# Nanobody swaps against a carrier domain-containing protein

The surface this nanobody covers is made of helices and their adjoining loops, with acidic side chains set among hydrophobic ones. It belongs to a carrier domain-containing protein from the Terrabacteria group, and the sequence may be just one domain of it.

Target: MAGAQPHLRRIEQYWHWKGLAMVDRDPVVVVHTAIADALGLEPEEVSGPATLINDLGAESIDLLDILFRLERGLQVKIEAAELAEYVQGGIPDEEFGDESEIVTAAGLAQLKLVMPQIDTAALVGRLKADQVMGLFTVDNLVRLVLARLSAEVVR

Starting nanobody: QVQLQESGGGLVQAGGSLRLSCTTSGRTSSIAVLSWFRQAPGEEREFVGAIDVSSGRTYYADSVKGRFTISRDNAKNTFYLQMNSLKTEDTAVYYCAAYARSEGRVRGVLYRYWGQGTQVTVSS

Structure prediction before any mutation:
């Protein structure tokens, strides 16, 4: 797997941007395509509810590759640390997890805000800190990307 | 906290080879990805290649694929960039980077730590 795939040149992106490229520049489509390309999957295999790590088999290097592809395709730069910071929501480490590395009630409430699909009742007392990113789905990444794109436009 | 130090840079003729080393220290067991970047004068820092520590899987930028190889020596906490068939365009300061999980209760975060860089100059 190489770095970014060649897709559109700047002039061709400009042309697509004016009408035809809206489908190819749809952030949802770009995210799904980046995931499929990084993992060697067909686009139909990348569903919104699928977790990147546990369902789709992404490794740490794949997550970095996905973020690189998003930077090229949407001109949005998301560092790997920003994924986890987004999930943790600014809650200090000592409040997010206990001495046994179990995510606290406050941590679970924060996780539910950014990953509404999780079942917090089933996770109480059971979710280890190093398992949190295993819950992160394609839809969760789409939501983050859309939020980042909105912030860059308004700025 | 992870510290990285590059070594092995220098002057080499086009077509030649050079091996860079990056020694890691500190919380090295938390490292998930090791990578190389480079920065030529007036350019942004450019990805060169990476290795996933747990799987051993590598990938490379198109500009270096087939010429550069990343490898590790776990016993020495060292990873390498073997650069073959060097071109003048490969002239840059090369940085190693580590993406490591935070030690602490609750992070699935990867923090990036940089080395200080080593100069590679490829003369024609």
């Amino acid at each position: 797997m190489a770095g970014a795939q060649p897709h559109l040149r700047r002039i061709e992106q400009y042309w697509h941007w004016k009408g035809l490229a809206m489908v190819d520049r749809d952030p949802v489509v770009v995210v799904h395509t980046a995931i499929a390309d990084a993992l060697g999957l067909e686009p139909e295999e990348v569903s919104g509810p699928a977790t990147l790590i546990n369902d789709l088999g992404a490794e740490s290097i794949d997550l970095l590759d996905i973020l690189f592809r998003l930077e090229r395709g949407l001109q949005v730069k998301i560092e790997a640390a920003e994924l986890a910071e987004y999930v943790q929501g600014g809650i200090p480490d000592e409040e997010f997890g206990d001495e046994s590395e179990i995510v606290t009630a406050a941590g679970l409430a924060q996780l539910k805000l950014v990953m509404p699909q999780i079942d917090t009742a089933a996770l109480v007392g059971r979710l280890k800190a190093d398992q949190v990113m295993g819950l992160f789905t394609v839809d969760n990444l789409v939501r983050l990307v859309l939020a980042r794109l909105s912030a860059e436009v308004v700025r | 906290q992870v510290q990285l130090q590059e070594s092995g840079g220098g002057l080499v003729q086009a077509g030649g080879s050079l091996r860079l080393s990056c020694t890691t220290s500190g919380r090295t067991s938390s490292i998930a990805v090791l990578s190389w970047f480079r920065q030529a004068p007036g350019e942004e820092r450019e990805f060169v290649g990476a290795i996933d520590v747990s799987s051993g899987r590598t990938y490379y930028a198109d500009s270096v694929k087939g010429r550069f190889t990343i490898s590790r020596d776990n016993a020495k906490n060292t990873f390498y960039l073997q650069m073959n068939s060097l071109k003048t365009e490969d002239t840059a300061v090369y940085y190693c980077a580590a993406y490591a999980r935070s030690e602490g209760r609750v992070r699935g975060v990867l923090y990036r730590y940089w080395g200080q860089g080593t100069q590679v100059t490829v003369s024609s």

Every structure and outcome here is computed, and no affinity is measured. Numbering is sequential along each chain and follows no antibody scheme. Each step makes one swap in the parent, the best design so far.

## Step 1: R to Y at position 112

The starting nanobody has no reliable pose, so its CDR3 residue R112 has no assignable contacts. By the model's reckoning, the variant is a weaker binder than the parent. It also lacks a reliable pose, leaving the loss unexplained.

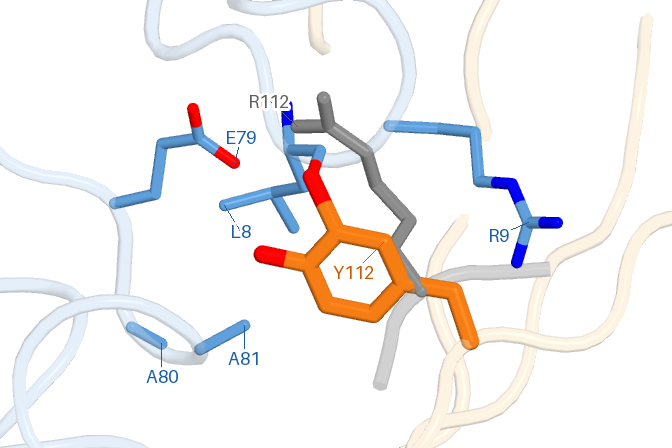
R to Y at position 112, with the old side chain gray, the new one orange, and target L8, R9, E79, A80 and A81 blue. Throughout, dashed lines are the polar contacts of just the one model drawn; some don't hold up in repeat predictions, and the text doesn't count them.

## Step 2: D to Y at position 52

The partners of binder D52, in CDR2, are likewise unknown. Judged against the parent, the variant's predicted hold is looser. Its placement remains too uncertain to suggest why, and the starting design stays.

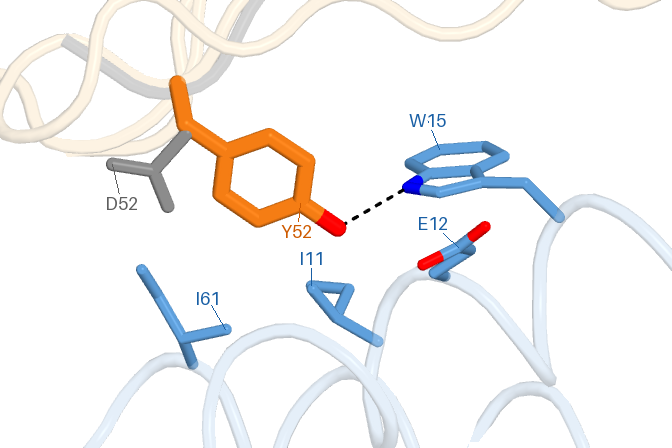
D to Y at position 52, with the old binder laid onto the new pose beside target I11, E12, W15 and I61.

## Step 3: R to K at position 107

Binder R107 lies in CDR3, also without defined contacts. The swap would seem to leave predicted affinity higher, and the variant becomes the parent.

A credible pose emerges, with K107 forming a salt bridge to target E101 and resting against A129 and D130. Lysine keeps the positive charge in a smaller head group, which may fit here more easily.

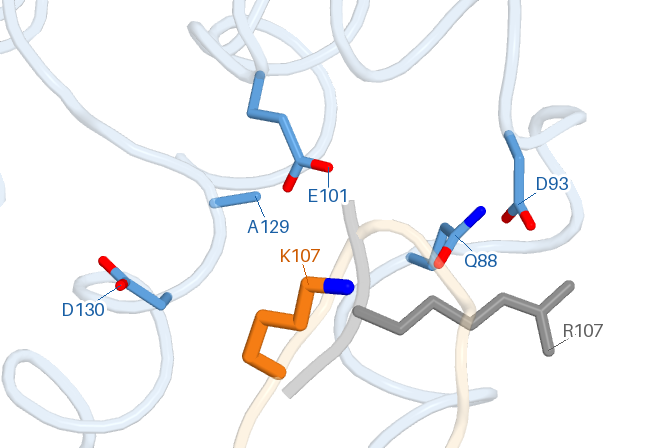
R to K at position 107, with target Q88, D93, E101, A129 and D130.

## Step 4: S to H at position 55

In CDR2, S55 hydrogen-bonds to target E59. The model rates the variant a weaker binder than the parent, so serine stays. The pose becomes uncertain, perhaps because a ring cannot reproduce the small hydroxyl's bonding geometry.

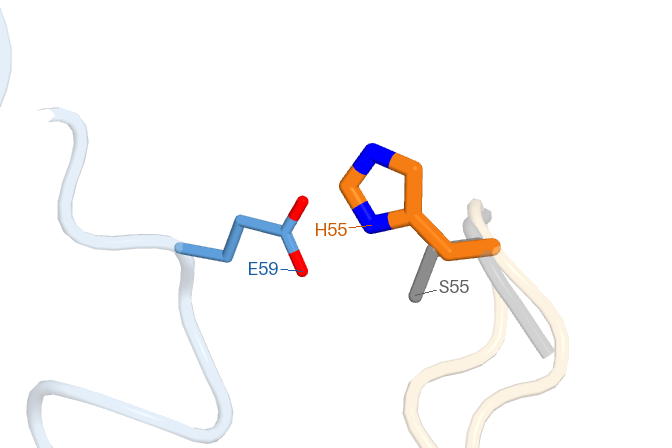
S to H at position 55, with the variant laid onto the parent's pose near target E59.

## Step 5: V to Y at position 33

V33, in CDR1, nestles against target S60, I61 and L64. Compared with the parent, the variant's modelled hold is far looser, and it is dropped. No dependable pose survives, suggesting that a space suited to compact valine cannot take tyrosine.

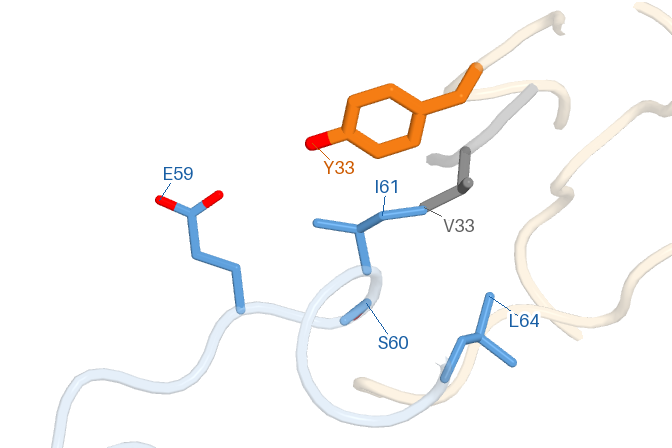
V to Y at position 33, with target E59, S60, I61 and L64.

## Step 6: D to Y at position 52

In the current parent, D52 touches target I61 and hydrogen-bonds to its backbone, close to the like charge of E59. Predicted affinity falls steeply with the swap, so aspartate stays. The variant cannot be placed reliably, possibly because the ring crowds the site and displaces the backbone bond.

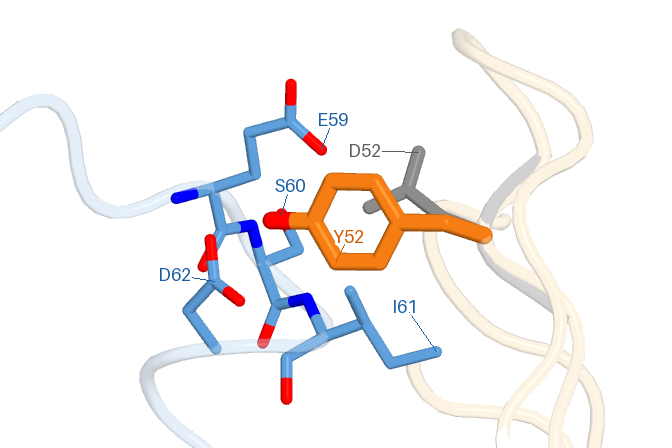
D to Y at position 52, with the variant laid onto the parent's pose near target E59, S60, I61 and D62.

## Step 7: Y to N at position 59

Binder Y59, in CDR2, lies against target I61 and D65. By the model's reckoning, the variant is a far stronger binder, and it becomes the parent.

N59 retains only the I61 contact. Elsewhere, binder V106 loses target V132 and binder V109 loses target M133. These losses do not explain the gain, though a smaller polar residue may let the nanobody sit more comfortably on the helix.

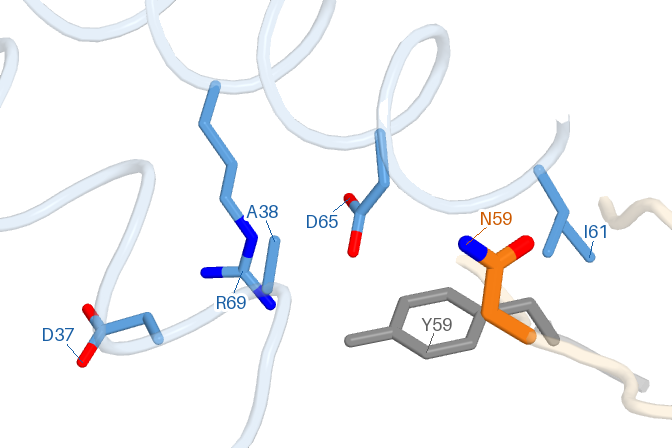
Y to N at position 59, with target D37, A38, I61, D65 and R69.

## Step 8: K to N at position 107

Binder K107 pairs with target E101 and leans on D130. Judged against the parent, the variant's predicted hold is neither firmer nor looser, and lysine is kept.

N107 only grazes target A129, while binder L110 gains contact with target L64. Either the salt bridge contributes little or the new packing offsets its loss. The gain in step 3 may owe more to removing arginine than to the bridge.

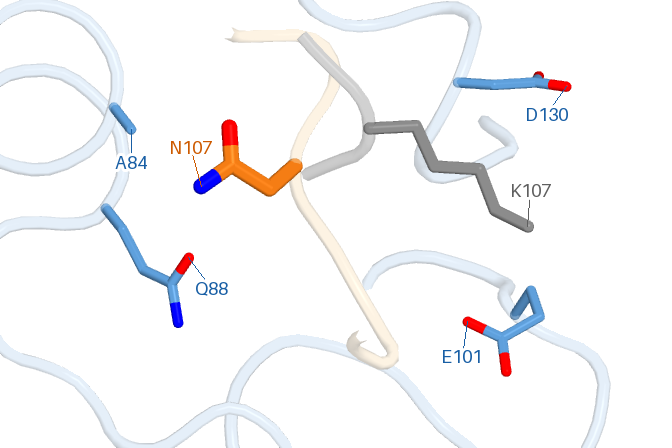
K to N at position 107, with target A84, Q88, E101 and D130.

## Step 9: D to I at position 52

Binder D52 still sits near target E59, touching I61 and bonding to its backbone. The swap appears to leave computed affinity far lower and is discarded. The pose is no longer trustworthy. Isoleucine removes the charge repulsion, but its side chain cannot hydrogen-bond, which probably matters more.

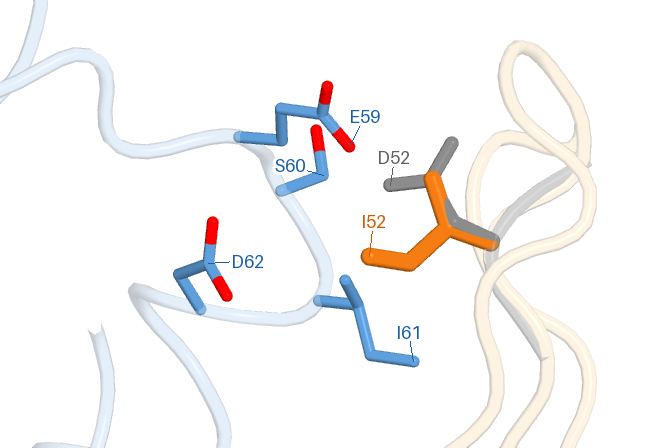
D to I at position 52, with the variant laid onto the parent's pose near target E59, S60, I61 and D62.

## Step 10: D to E at position 52

This swap lengthens by one carbon the binder side chain that bonds to the backbone of target I61. The model rates the variant a stronger binder, making it the new parent.

E52 hydrogen-bonds to the backbones of both target S60 and I61, and packs against E59 and I61. Its extra reach probably lets the carboxylate cap exposed backbone NH groups at the start of the helix, outweighing the nearby negative charge of E59.

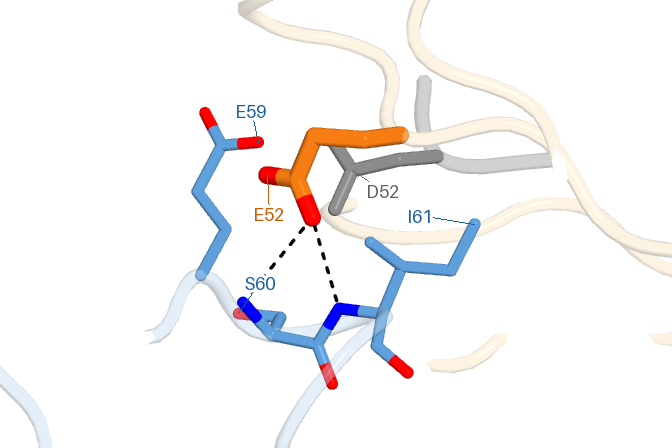
D to E at position 52, with target E59, S60 and I61.

## Step 11: R to K at position 105

R105, in CDR3, spreads across target D93, E94, G97, D98 and E99, hydrogen-bonding to the backbones of G97 and D98. The variant's modelled hold is about as firm as the parent's, so arginine stays.

K105 keeps contact with D93 and G97 and the bond to D98. A long, positive side chain may be enough for this acidic stretch.

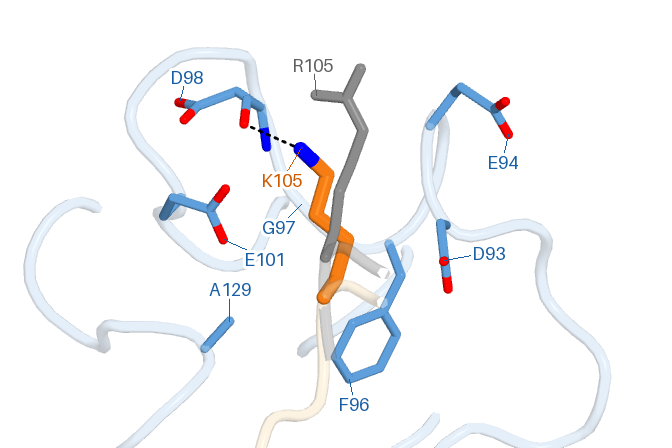
R to K at position 105, with target residues including D93, E94, G97 and D98.

## Step 12: A to T at position 32

A32, in CDR1, only brushes target S60. The swap would seem to leave predicted affinity where it was, and it is not carried forward. T32 makes the same glancing contact, consistent with a position at the rim of the interface.

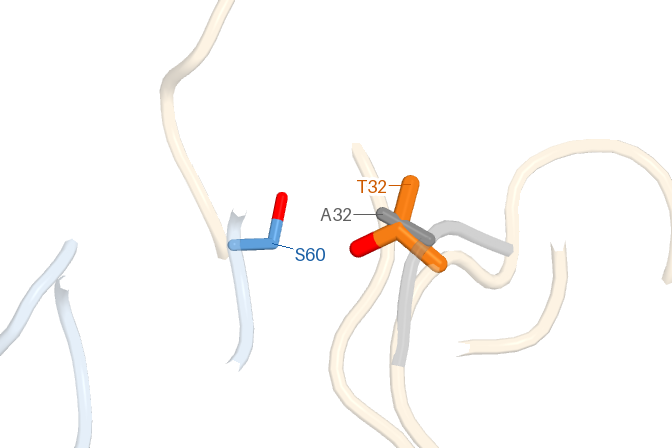
A to T at position 32, with target S60.

## Step 13: L to F at position 110

L110, in CDR3, shares a backbone-to-backbone hydrogen bond with target A81. By the model's reckoning, the variant is a far weaker binder, and leucine stays. F110 contacts target S60 and the A81 bond is gone. The larger ring may pull the loop out of register.

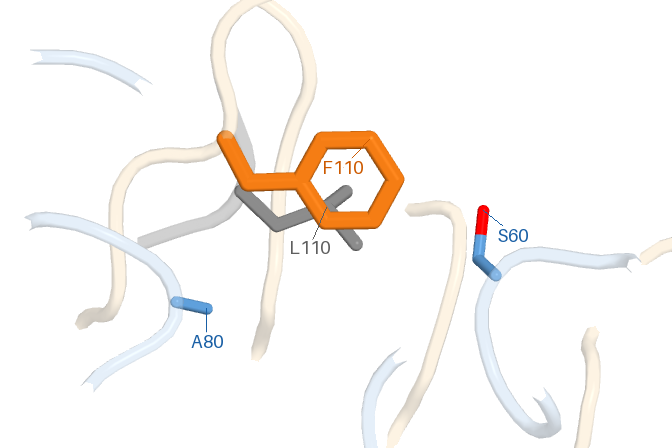
L to F at position 110, with target S60 and A80.

## Step 14: R to Y at position 112

Binder R112 now forms a salt bridge with target E79. Against the parent, the variant's predicted hold is looser, so arginine is kept.

Y112 finds no lasting partner, and binder L110 loses its bond to target A81. Binder R105 gains a bond to the backbone of target D93, and binder V106 reaches target M133, but these apparently cannot repay the losses.

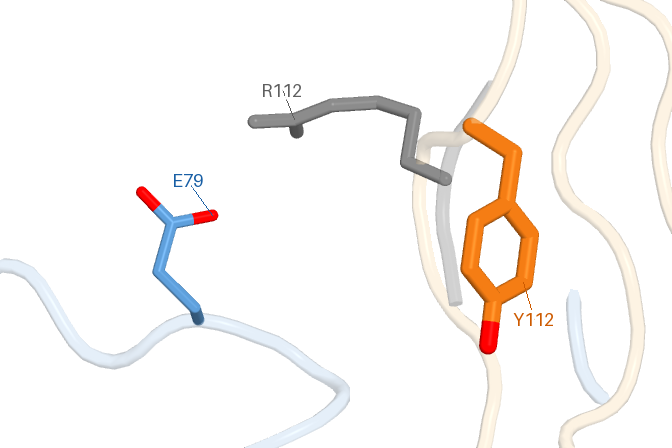
R to Y at position 112, with target E79.

## Step 15: E to A at position 52

Binder E52 touches target E59 and I61 and bonds to the backbones of S60 and I61. The swap leaves computed affinity far lower and is dropped. A52 retains only packing against I61, which points to the hydrogen bonds as glutamate's main contribution.

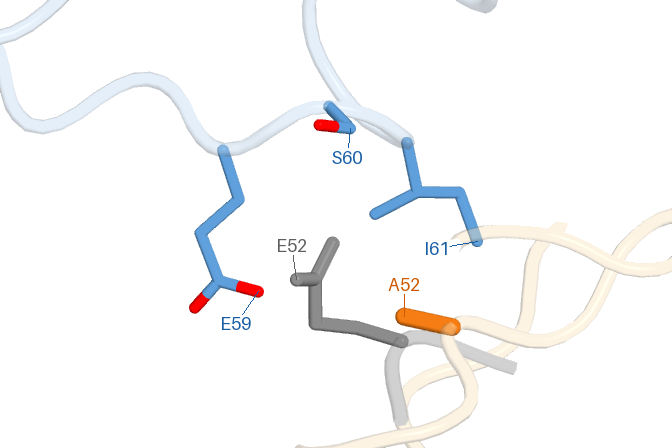
E to A at position 52, with target E59, S60 and I61.

## Step 16: E to N at position 52

A shorter, neutral amide replaces the binder carboxylate that bonds to target S60 and I61. The model rates the variant a far weaker binder, and the parent stands.

No convincing pose remains. Asparagine is about the size of aspartate, which supports a pose in earlier parents, so the negative charge itself probably matters.

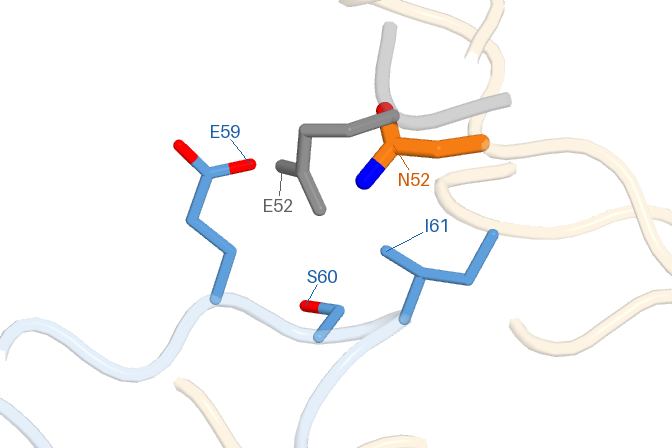
E to N at position 52, with target E59, S60 and I61.

## The resulting design

The best design comes from step 10 and carries three swaps: R to K at position 107, Y to N at position 59 and D to E at position 52. It is predicted to bind far better than the start, with moderate confidence in its interface.

Final nanobody: QVQLQESGGGLVQAGGSLRLSCTTSGRTSSIAVLSWFRQAPGEEREFVGAIEVSSGRTNYADSVKGRFTISRDNAKNTFYLQMNSLKTEDTAVYYCAAYARSEGRVKGVLYRYWGQGTQVTVSS

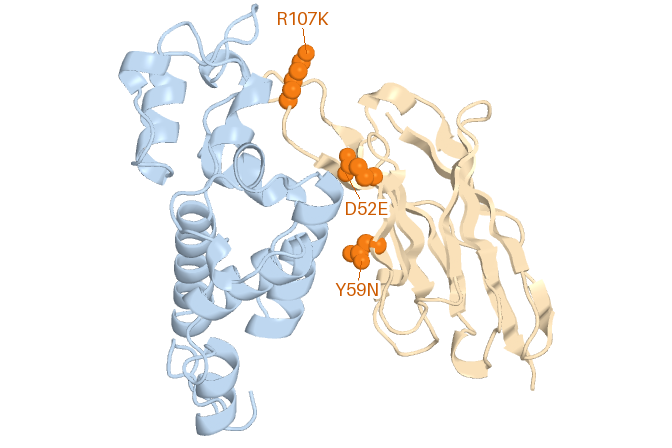
The final complex, with the target pale blue, the binder pale orange, and side chains that differ from the start as orange spheres.

## What this target wants from a binder

The predictions favor a carboxylate at binder position 52, preferably glutamate, to meet the backbone of target S60 and I61 despite the acidic surroundings. Nearby, they favor compact binder residues: V33 against target S60, I61 and L64, S55 bonding to target E59, and N59 on target I61, with a hydrogen bond to D65 in the final model.

In CDR3, they favor leucine at 110, whose backbone bonds to target A81, and arginine at 112 opposite target E79. There is more latitude at binder positions 105 (R or K) and 107 (K or N), and at 32 in CDR1 (A or T).

Other modelled contacts are untested by swaps. These include binder R57 bridging to target E59 and D62, binder Y99 on target L64, binder V106 on target Q88 and F96, and framework F37 and F47 on target F68.

The predictions argue against neutral replacements at binder position 52 and probably against arginine at 107. They also disfavor the rings tried at 33, 52, 55, 59, 110 and 112, each of which fares worse than a non-aromatic alternative.